Scientist: The target is a carbohydrate-binding family 25 protein from Syntrophomonadaceae, possibly just one domain. Its site spans a short helical stretch, strands and loops.

Target sequence: MASEIRMQGGVVASPYPVNTGENLKIIYNGLLAQSGADRVFLHMGYGPSTHWASIHDQEMMRTDRGFETTLKVERPDRINFCFKDSANNWDNNNGMNWSV

Our starting lead, a helical minibinder: QKLSKEEKIELLRERLLELGREAAKAIRKNKKALLAQIFFQNSFIQMVQDPSFIEEFLDKYSEKDLKKFYKKFVSKKLAKEIIDVYKELKKVVQ

In silico complex, binder last:
Amino acid sequence: MASEIRMQGGVVASPYPVNTGENLKIIYNGLLAQSGADRVFLHMGYGPSTHWASIHDQEMMRTDRGFETTLKVERPDRINFCFKDSANNWDNNNGMNWSV
Amino acid sequence: QKLSKEEKIELLRERLLELGREAAKAIRKNKKALLAQIFFQNSFIQMVQDPSFIEEFLDKYSEKDLKKFYKKFVSKKLAKEIIDVYKELKKVVQ
Repeated sequence: MASEIRMQGGVVASPYPVNTGENLKIIYNGLLAQSGADRVFLHMGYGPSTHWASIHDQEMMRTDRGFETTLKVERPDRINFCFKDSANNWDNNNGMNWSV
Repeated sequence: QKLSKEEKIELLRERLLELGREAAKAIRKNKKALLAQIFFQNSFIQMVQDPSFIEEFLDKYSEKDLKKFYKKFVSKKLAKEIIDVYKELKKVVQ
């Protein structure tokens, strides 16, 4: 069974650890979902937490666990991410974001 | 050694990001703060966190608006530190 990591703020990522070339699944059921957001977008980038590279936004699918999406890991760097809704409200884990 | 313009900007941005995260913690504990204030602070952090947005950040968030917001929702000391770093960053970026 693939391992997953449960992170504060309603985030689950699988598999953990994830390798370059693998698909990473992210499940989100945090502040935006609890505030009734219709649409949630993953905002992600690679590298240091203070300088994200190759920033990518990806709409997530609503499921019975909140919002889910899968991304292909294209670099061996740390993956940083946070979430926004269609009204440009952000959940960035009180500024700490999430990393895997 | 003397810092380049780019190095000064990076140091000030990182300091402002640190203060922004401290402000987020204070706002969560503040009885006057609602979701709108939490989201305001999250957006502030998001724009500071990405170096490519620094000029847009400085144009979008005025010193007056930031003063009004932080004086209402965080300590006097933290508000002053945020505004002082904001002003210095704006001066360096121009």

Colleague: All structures and binding effects here are computed predictions, not measurements.

Scientist: What about lysine in place of both Leu35 and Ile54, in the binder's second and third helices?

Colleague: Predicted affinity decreases. Leu35 rests against target Leu31, while Ile54 has no lasting contact. A charged side chain may suit that hydrophobic spot poorly, but the variant's placement is too uncertain to show it.

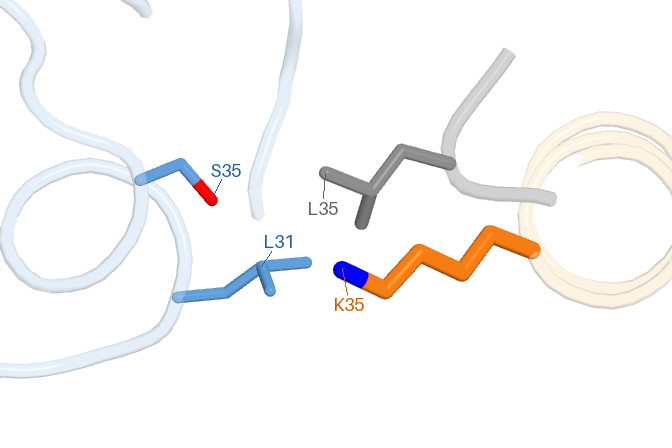
Lysine (orange) in place of Leu35 (gray), near target Leu31 and Ser35 (blue). Only one of the repeated predictions is pictured each time, with dashes for its possible hydrogen bonds; a bond that most other predictions lack is treated as absent in the text.

Scientist: And asparagine in place of first-helix Arg13, with leucine in place of second-helix Ser43?

Colleague: That is expected to hurt. Arg13 hydrogen-bonds to the target's Thr50 backbone, and Ser43 grazes target Asn88 and Trp90. Asparagine may lack the reach, though no reliable complex emerges.

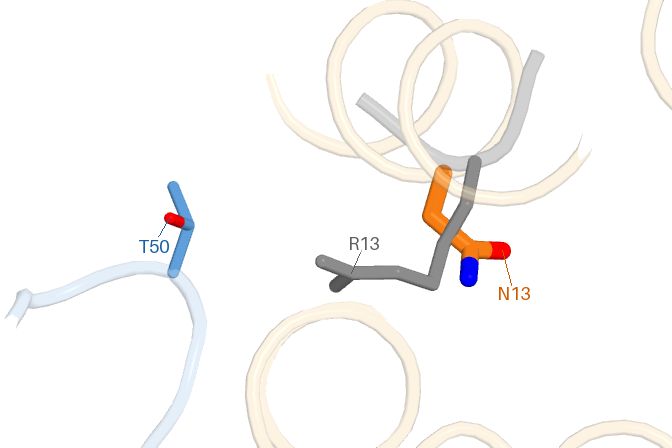
Asparagine in place of Arg13, overlaid on the earlier pose, with target Thr50.

Scientist: Aspartate in place of first-helix Ala24, and phenylalanine in place of Leu35?

Colleague: This variant is predicted to bind worse. Ala24 sits against target Asn94, so added charge there, or a bulky ring beside target Leu31, could interfere. The new contacts are unresolved.

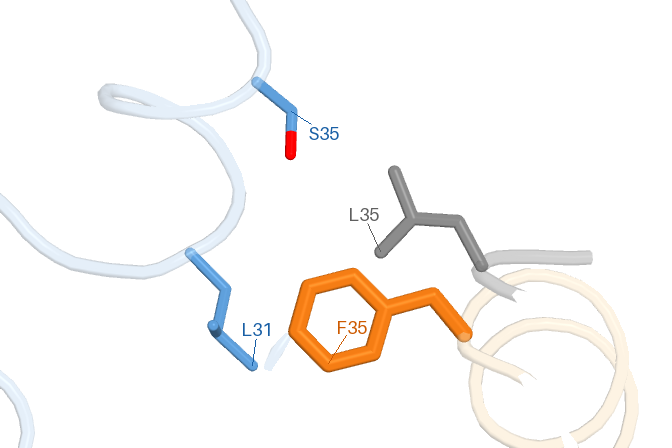
Phenylalanine in place of Leu35, with target Leu31 and Ser35.

Scientist: How about glutamine in place of first-helix Arg28, and leucine in place of second-helix Met47?

Colleague: The pair is predicted to boost binding and becomes the current lead. Glutamine keeps arginine's hydrogen bond to target Asn94 without its packing, so a neutral amide seems sufficient. Position 47 makes no consistent contact either way, leaving the gain unexplained.

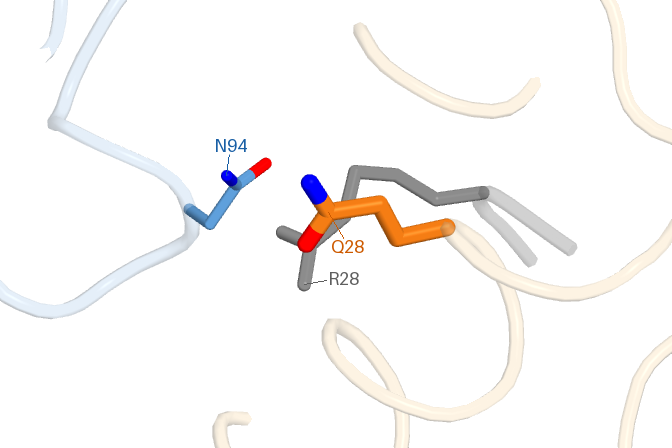
Glutamine in place of Arg28, with target Asn94.

Scientist: On that lead, lysine in place of Leu35 and asparagine in place of second-helix Ile45?

Colleague: Predicted affinity decreases sharply. Both swap a hydrophobic side chain for a polar one, where the lead meets target Leu31 and Gly95. Without a dependable model, neither can be singled out.

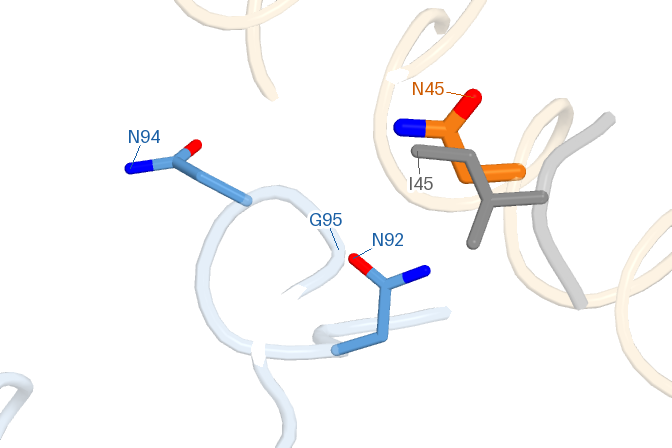
Asparagine in place of Ile45, with target Asn92, Asn94 and Gly95.

Scientist: Within the second helix, leucine in place of Ile38 and histidine in place of Asn42?

Colleague: They are predicted to diminish binding greatly. Ile38 only brushes target Leu31, but Asn42 nestles against target Trp90 and Asn92, hydrogen-bonding to Trp90's backbone and, through its own backbone, to Asn92. A ring may not fit there; the variant's position is uncertain.

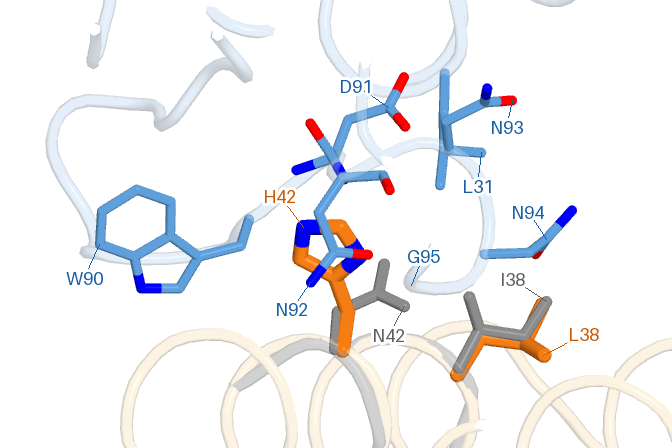
Histidine in place of Asn42 and leucine in place of Ile38, overlaid on the earlier pose, near target Leu31, Trp90 and Asn92.

Scientist: Leucine in place of Ala24, with glutamine in place of Asn42?

Colleague: That is predicted to bind much worse, with no trustworthy placement. Glutamine's extra carbon could push the amide out of register with target Trp90. Leucine might also crowd target Asn94, which Ala24 now just skims.

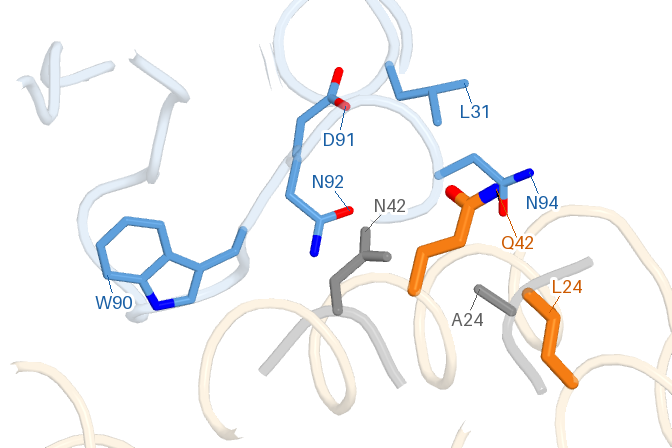
Glutamine in place of Asn42 and leucine in place of Ala24, near target Trp90, Asn92 and Asn94.

Scientist: Lysine in place of Leu35, with leucine in place of second-helix Phe39?

Colleague: Predicted affinity is about unchanged, so the lead stays. Lys35 lies against target Leu31 and Gln34. Leu39 keeps phenylalanine's contacts with target Leu31 and Leu32 but trades Asn89 for Asp91.

The binder also shifts. Its Arg21 and Asn42 lose hydrogen bonds to the target's Gly95 and Trp90 backbones, while its Ser43 and Lys60 gain them to the Trp90 and Ala87 backbones. Gains and losses may cancel.

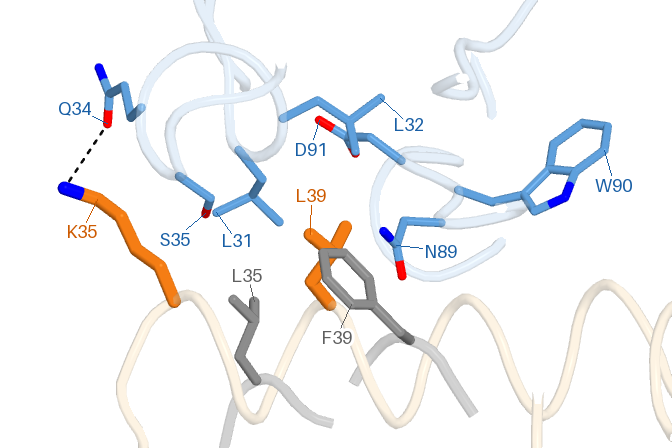
Leucine in place of Phe39 and lysine in place of Leu35, near target Leu31, Leu32, Gln34 and Asp91.

Scientist: Lysine in place of Arg13, and leucine in place of second-helix Gln46?

Colleague: These are expected to hurt badly. Arg13 is now marginal, near target Thr50 and His51, whereas Gln46 leans on target Trp90 and hydrogen-bonds to Asn92. Leucine cannot make that bond, a plausible cause, though the variant's contacts are unknown.

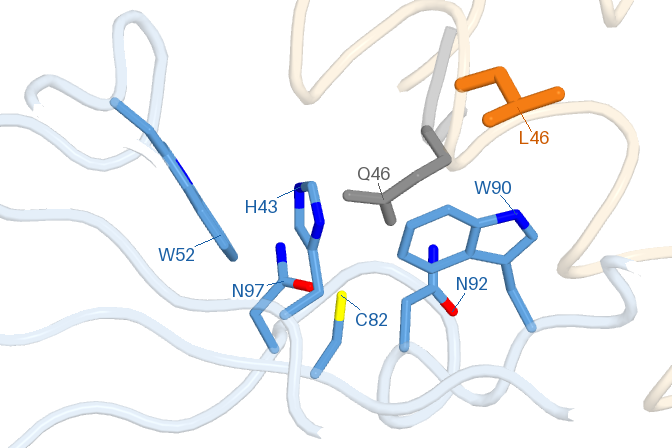
Leucine in place of Gln46, near target Trp52, Trp90 and Asn92.

Scientist: Isoleucine in place of both first-helix Leu17 and Asn42?

Colleague: Predicted affinity decreases steeply, and no clear arrangement emerges. Leu17 hardly reaches target Thr50, so the likelier cause is losing Asn42's amide, which pairs with the target's Trp90 backbone.

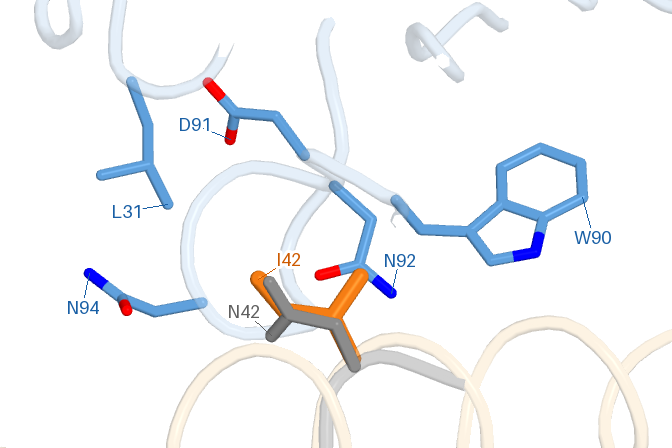
Isoleucine in place of Asn42, overlaid on the earlier pose, near target Trp90 and Asn92.

Scientist: Isoleucine in place of first-helix Leu11, with lysine in place of Leu35?

Colleague: This is predicted to diminish binding, leaving the placement unsettled. Leu11 has no regular target contact, so suspicion falls on lysine beside target Leu31. Still, lysine is tolerated alongside Leu39, so context seems to matter.

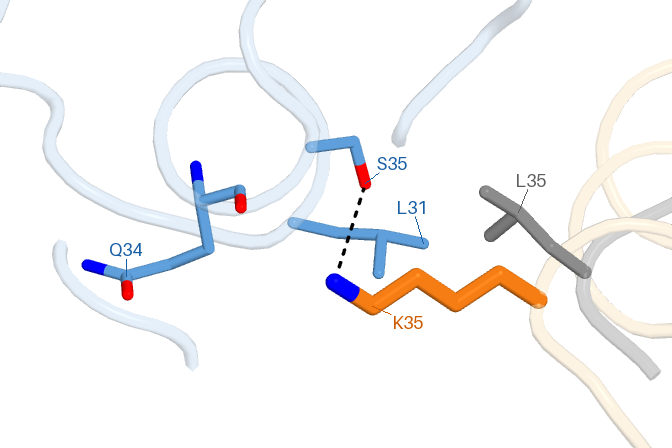
Lysine in place of Leu35, with target Leu31, Gln34 and Ser35.

Scientist: Leucine in place of Gln46, and isoleucine in place of Asp50, in the following loop?

Colleague: The variant is predicted to bind worse. Asp50 touches target Ile55, which might welcome a hydrophobic partner, but position 46 again gives up its hydrogen bond to target Asn92. The model is too doubtful to separate those effects.

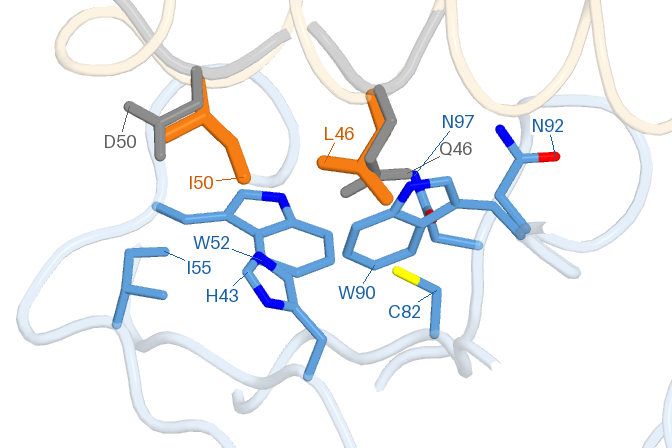
Leucine in place of Gln46 and isoleucine in place of Asp50, near target Ile55, Trp90 and Asn92.

Scientist: Tyrosine in place of Gln28, with alanine in place of Leu35?

Colleague: That is expected to hurt considerably. Tyrosine may be too bulky to reproduce the hydrogen bond to target Asn94, and alanine too small to cover target Leu31. No convincing complex is available to check.

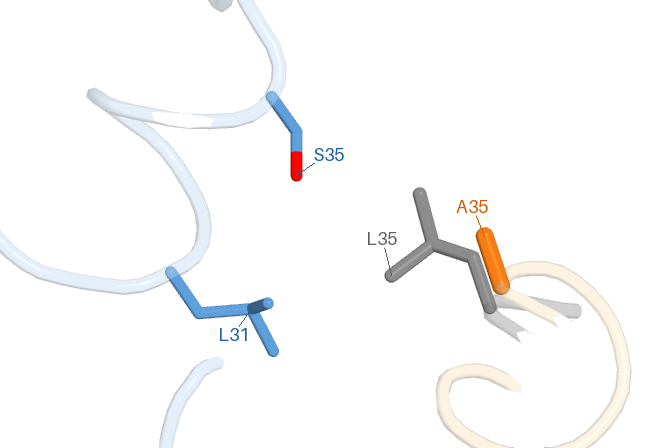
Alanine in place of Leu35, overlaid on the earlier pose, with target Leu31 and Ser35.

Scientist: Methionine in place of Phe39, and aspartate in place of loop residue Pro51?

Colleague: Predicted affinity decreases markedly, and the fit is undetermined. Phe39 spans target Leu31, Leu32 and Asn89, while Pro51 meets target His51. Both replacements are more flexible, which might loosen those contacts.

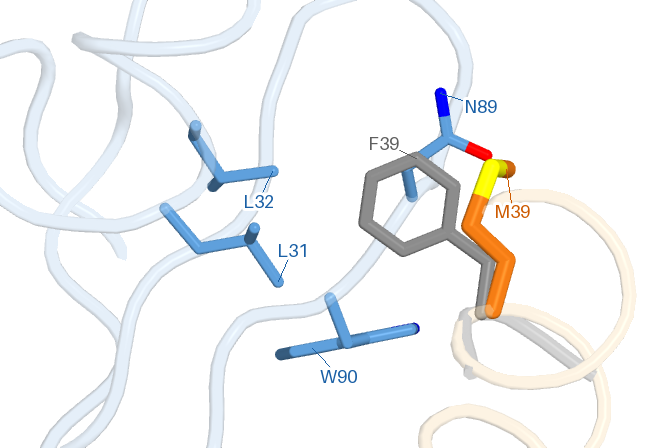
Methionine in place of Phe39, overlaid on the earlier pose, near target Leu31, Leu32 and Asn89.

Scientist: Threonine in place of loop residue Leu34, with asparagine in place of Ile45?

Colleague: This variant is predicted to bind better and becomes the current lead. Asn45 sits against target Gly95 as isoleucine does, and position 34 stays out of steady contact. Binder Ala24 settles against target Asn94, while binder Gln49 leaves target Trp52. That doesn't clearly explain the gain, but Asn45's earlier pairing with Lys35 evidently doesn't rule it out.

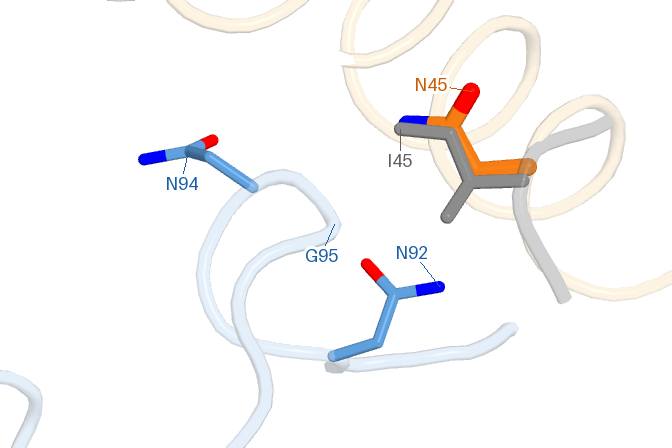
Asparagine in place of Ile45, with target Asn92, Asn94 and Gly95.

Scientist: From there, serine in place of both Gln28 and Leu35?

Colleague: They are predicted to diminish binding severely. Gln28 hydrogen-bonds to target Asn94, and Leu35 now only grazes target Leu31 and Ser35. Serine may be too short at either position, although the new geometry is unreliable.

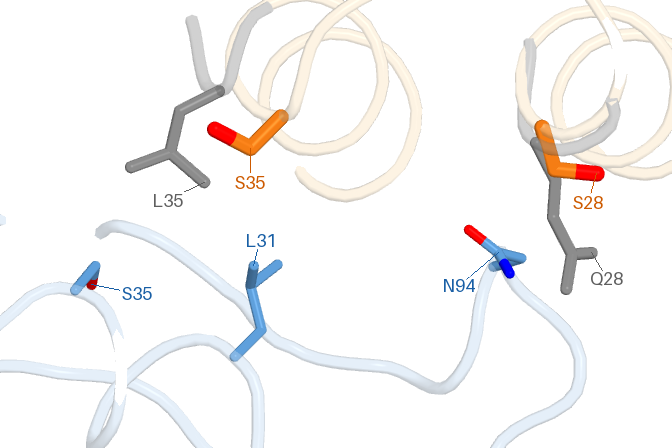
Serine in place of Leu35 and Gln28, overlaid on the earlier pose, with target Leu31, Ser35 and Asn94.

Scientist: Asparagine in place of both Gln46 and Asp50?

Colleague: Predicted affinity decreases. Asn46 still meets target Trp90 but loses the hydrogen bond to Asn92, presumably being too short. Asn50 brushes target Trp52 as well as Ile55. Binder Arg13, Gln49 and Pro51 regain contacts with target Thr50, Trp52 and His51, apparently without compensating.

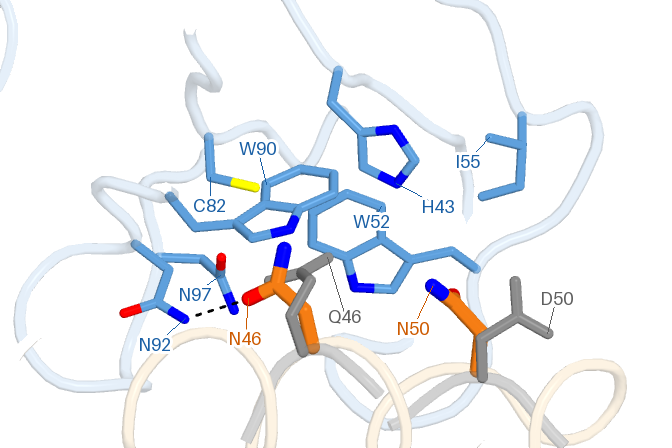
Asparagine in place of Gln46 and Asp50, near target Trp52, Ile55, Trp90 and Asn92.

Scientist: Isoleucine in place of Leu35, and tyrosine in place of Phe39?

Colleague: The pair is predicted to boost binding greatly and is carried forward. Ile35 sits firmly against target Leu31, where leucine's contact is faint. Tyr39 keeps the ring's contacts with target Leu31, Leu32 and Asn89, with no hydrogen bond evident for its hydroxyl. Snugger hydrophobic packing may contribute, but neither substitution is tested alone.

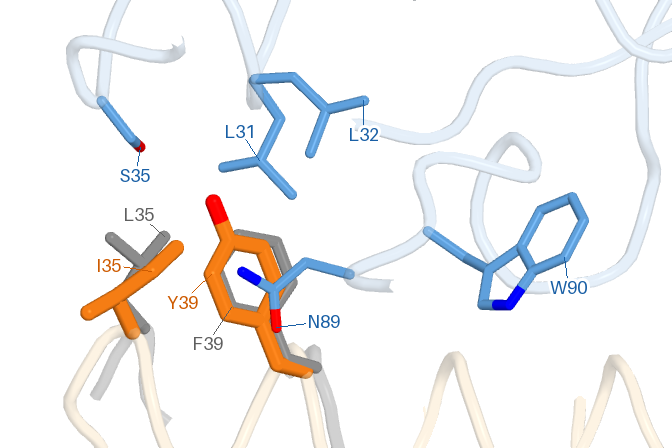
Tyrosine in place of Phe39 and isoleucine in place of Leu35, near target Leu31, Leu32 and Asn89.

Scientist: Which design is best overall?

Colleague: That one, carrying Gln28, Thr34, Ile35, Tyr39, Asn45 and Leu47. Its interface is confidently modelled, and it is predicted to bind far better than the start.

Final sequence: QKLSKEEKIELLRERLLELGREAAKAIQKNKKATIAQIYFQNSFNQLVQDPSFIEEFLDKYSEKDLKKFYKKFVSKKLAKEIIDVYKELKKVVQ

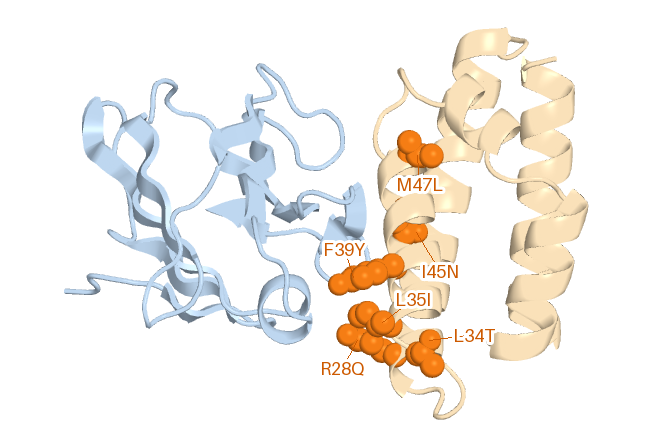
The final complex, with the target pale blue, the binder pale orange and changed side chains as orange spheres.

Scientist: So what does this target want?

Colleague: The predictions favor hydrophobic cover for its Leu31 and Leu32, best supplied by binder Ile35 and Tyr39 together. Around target Trp90 and Asn92, they favor amides of particular lengths: asparagine at binder position 42 and glutamine at 46.

Along the adjoining target loop, binder Gln28 hydrogen-bonds to Asn94, Arg21 to Gly95's backbone and Gln49 to Asn97, while Ala24 and Asn45 fit against Asn94 and Gly95.

Since substitutions come in pairs, the cautions are tentative. The predictions disfavor replacing binder Asn42 or Gln46, enlarging Ala24, putting serine or tyrosine at 28, and putting very small, aromatic or, usually, charged side chains at 35.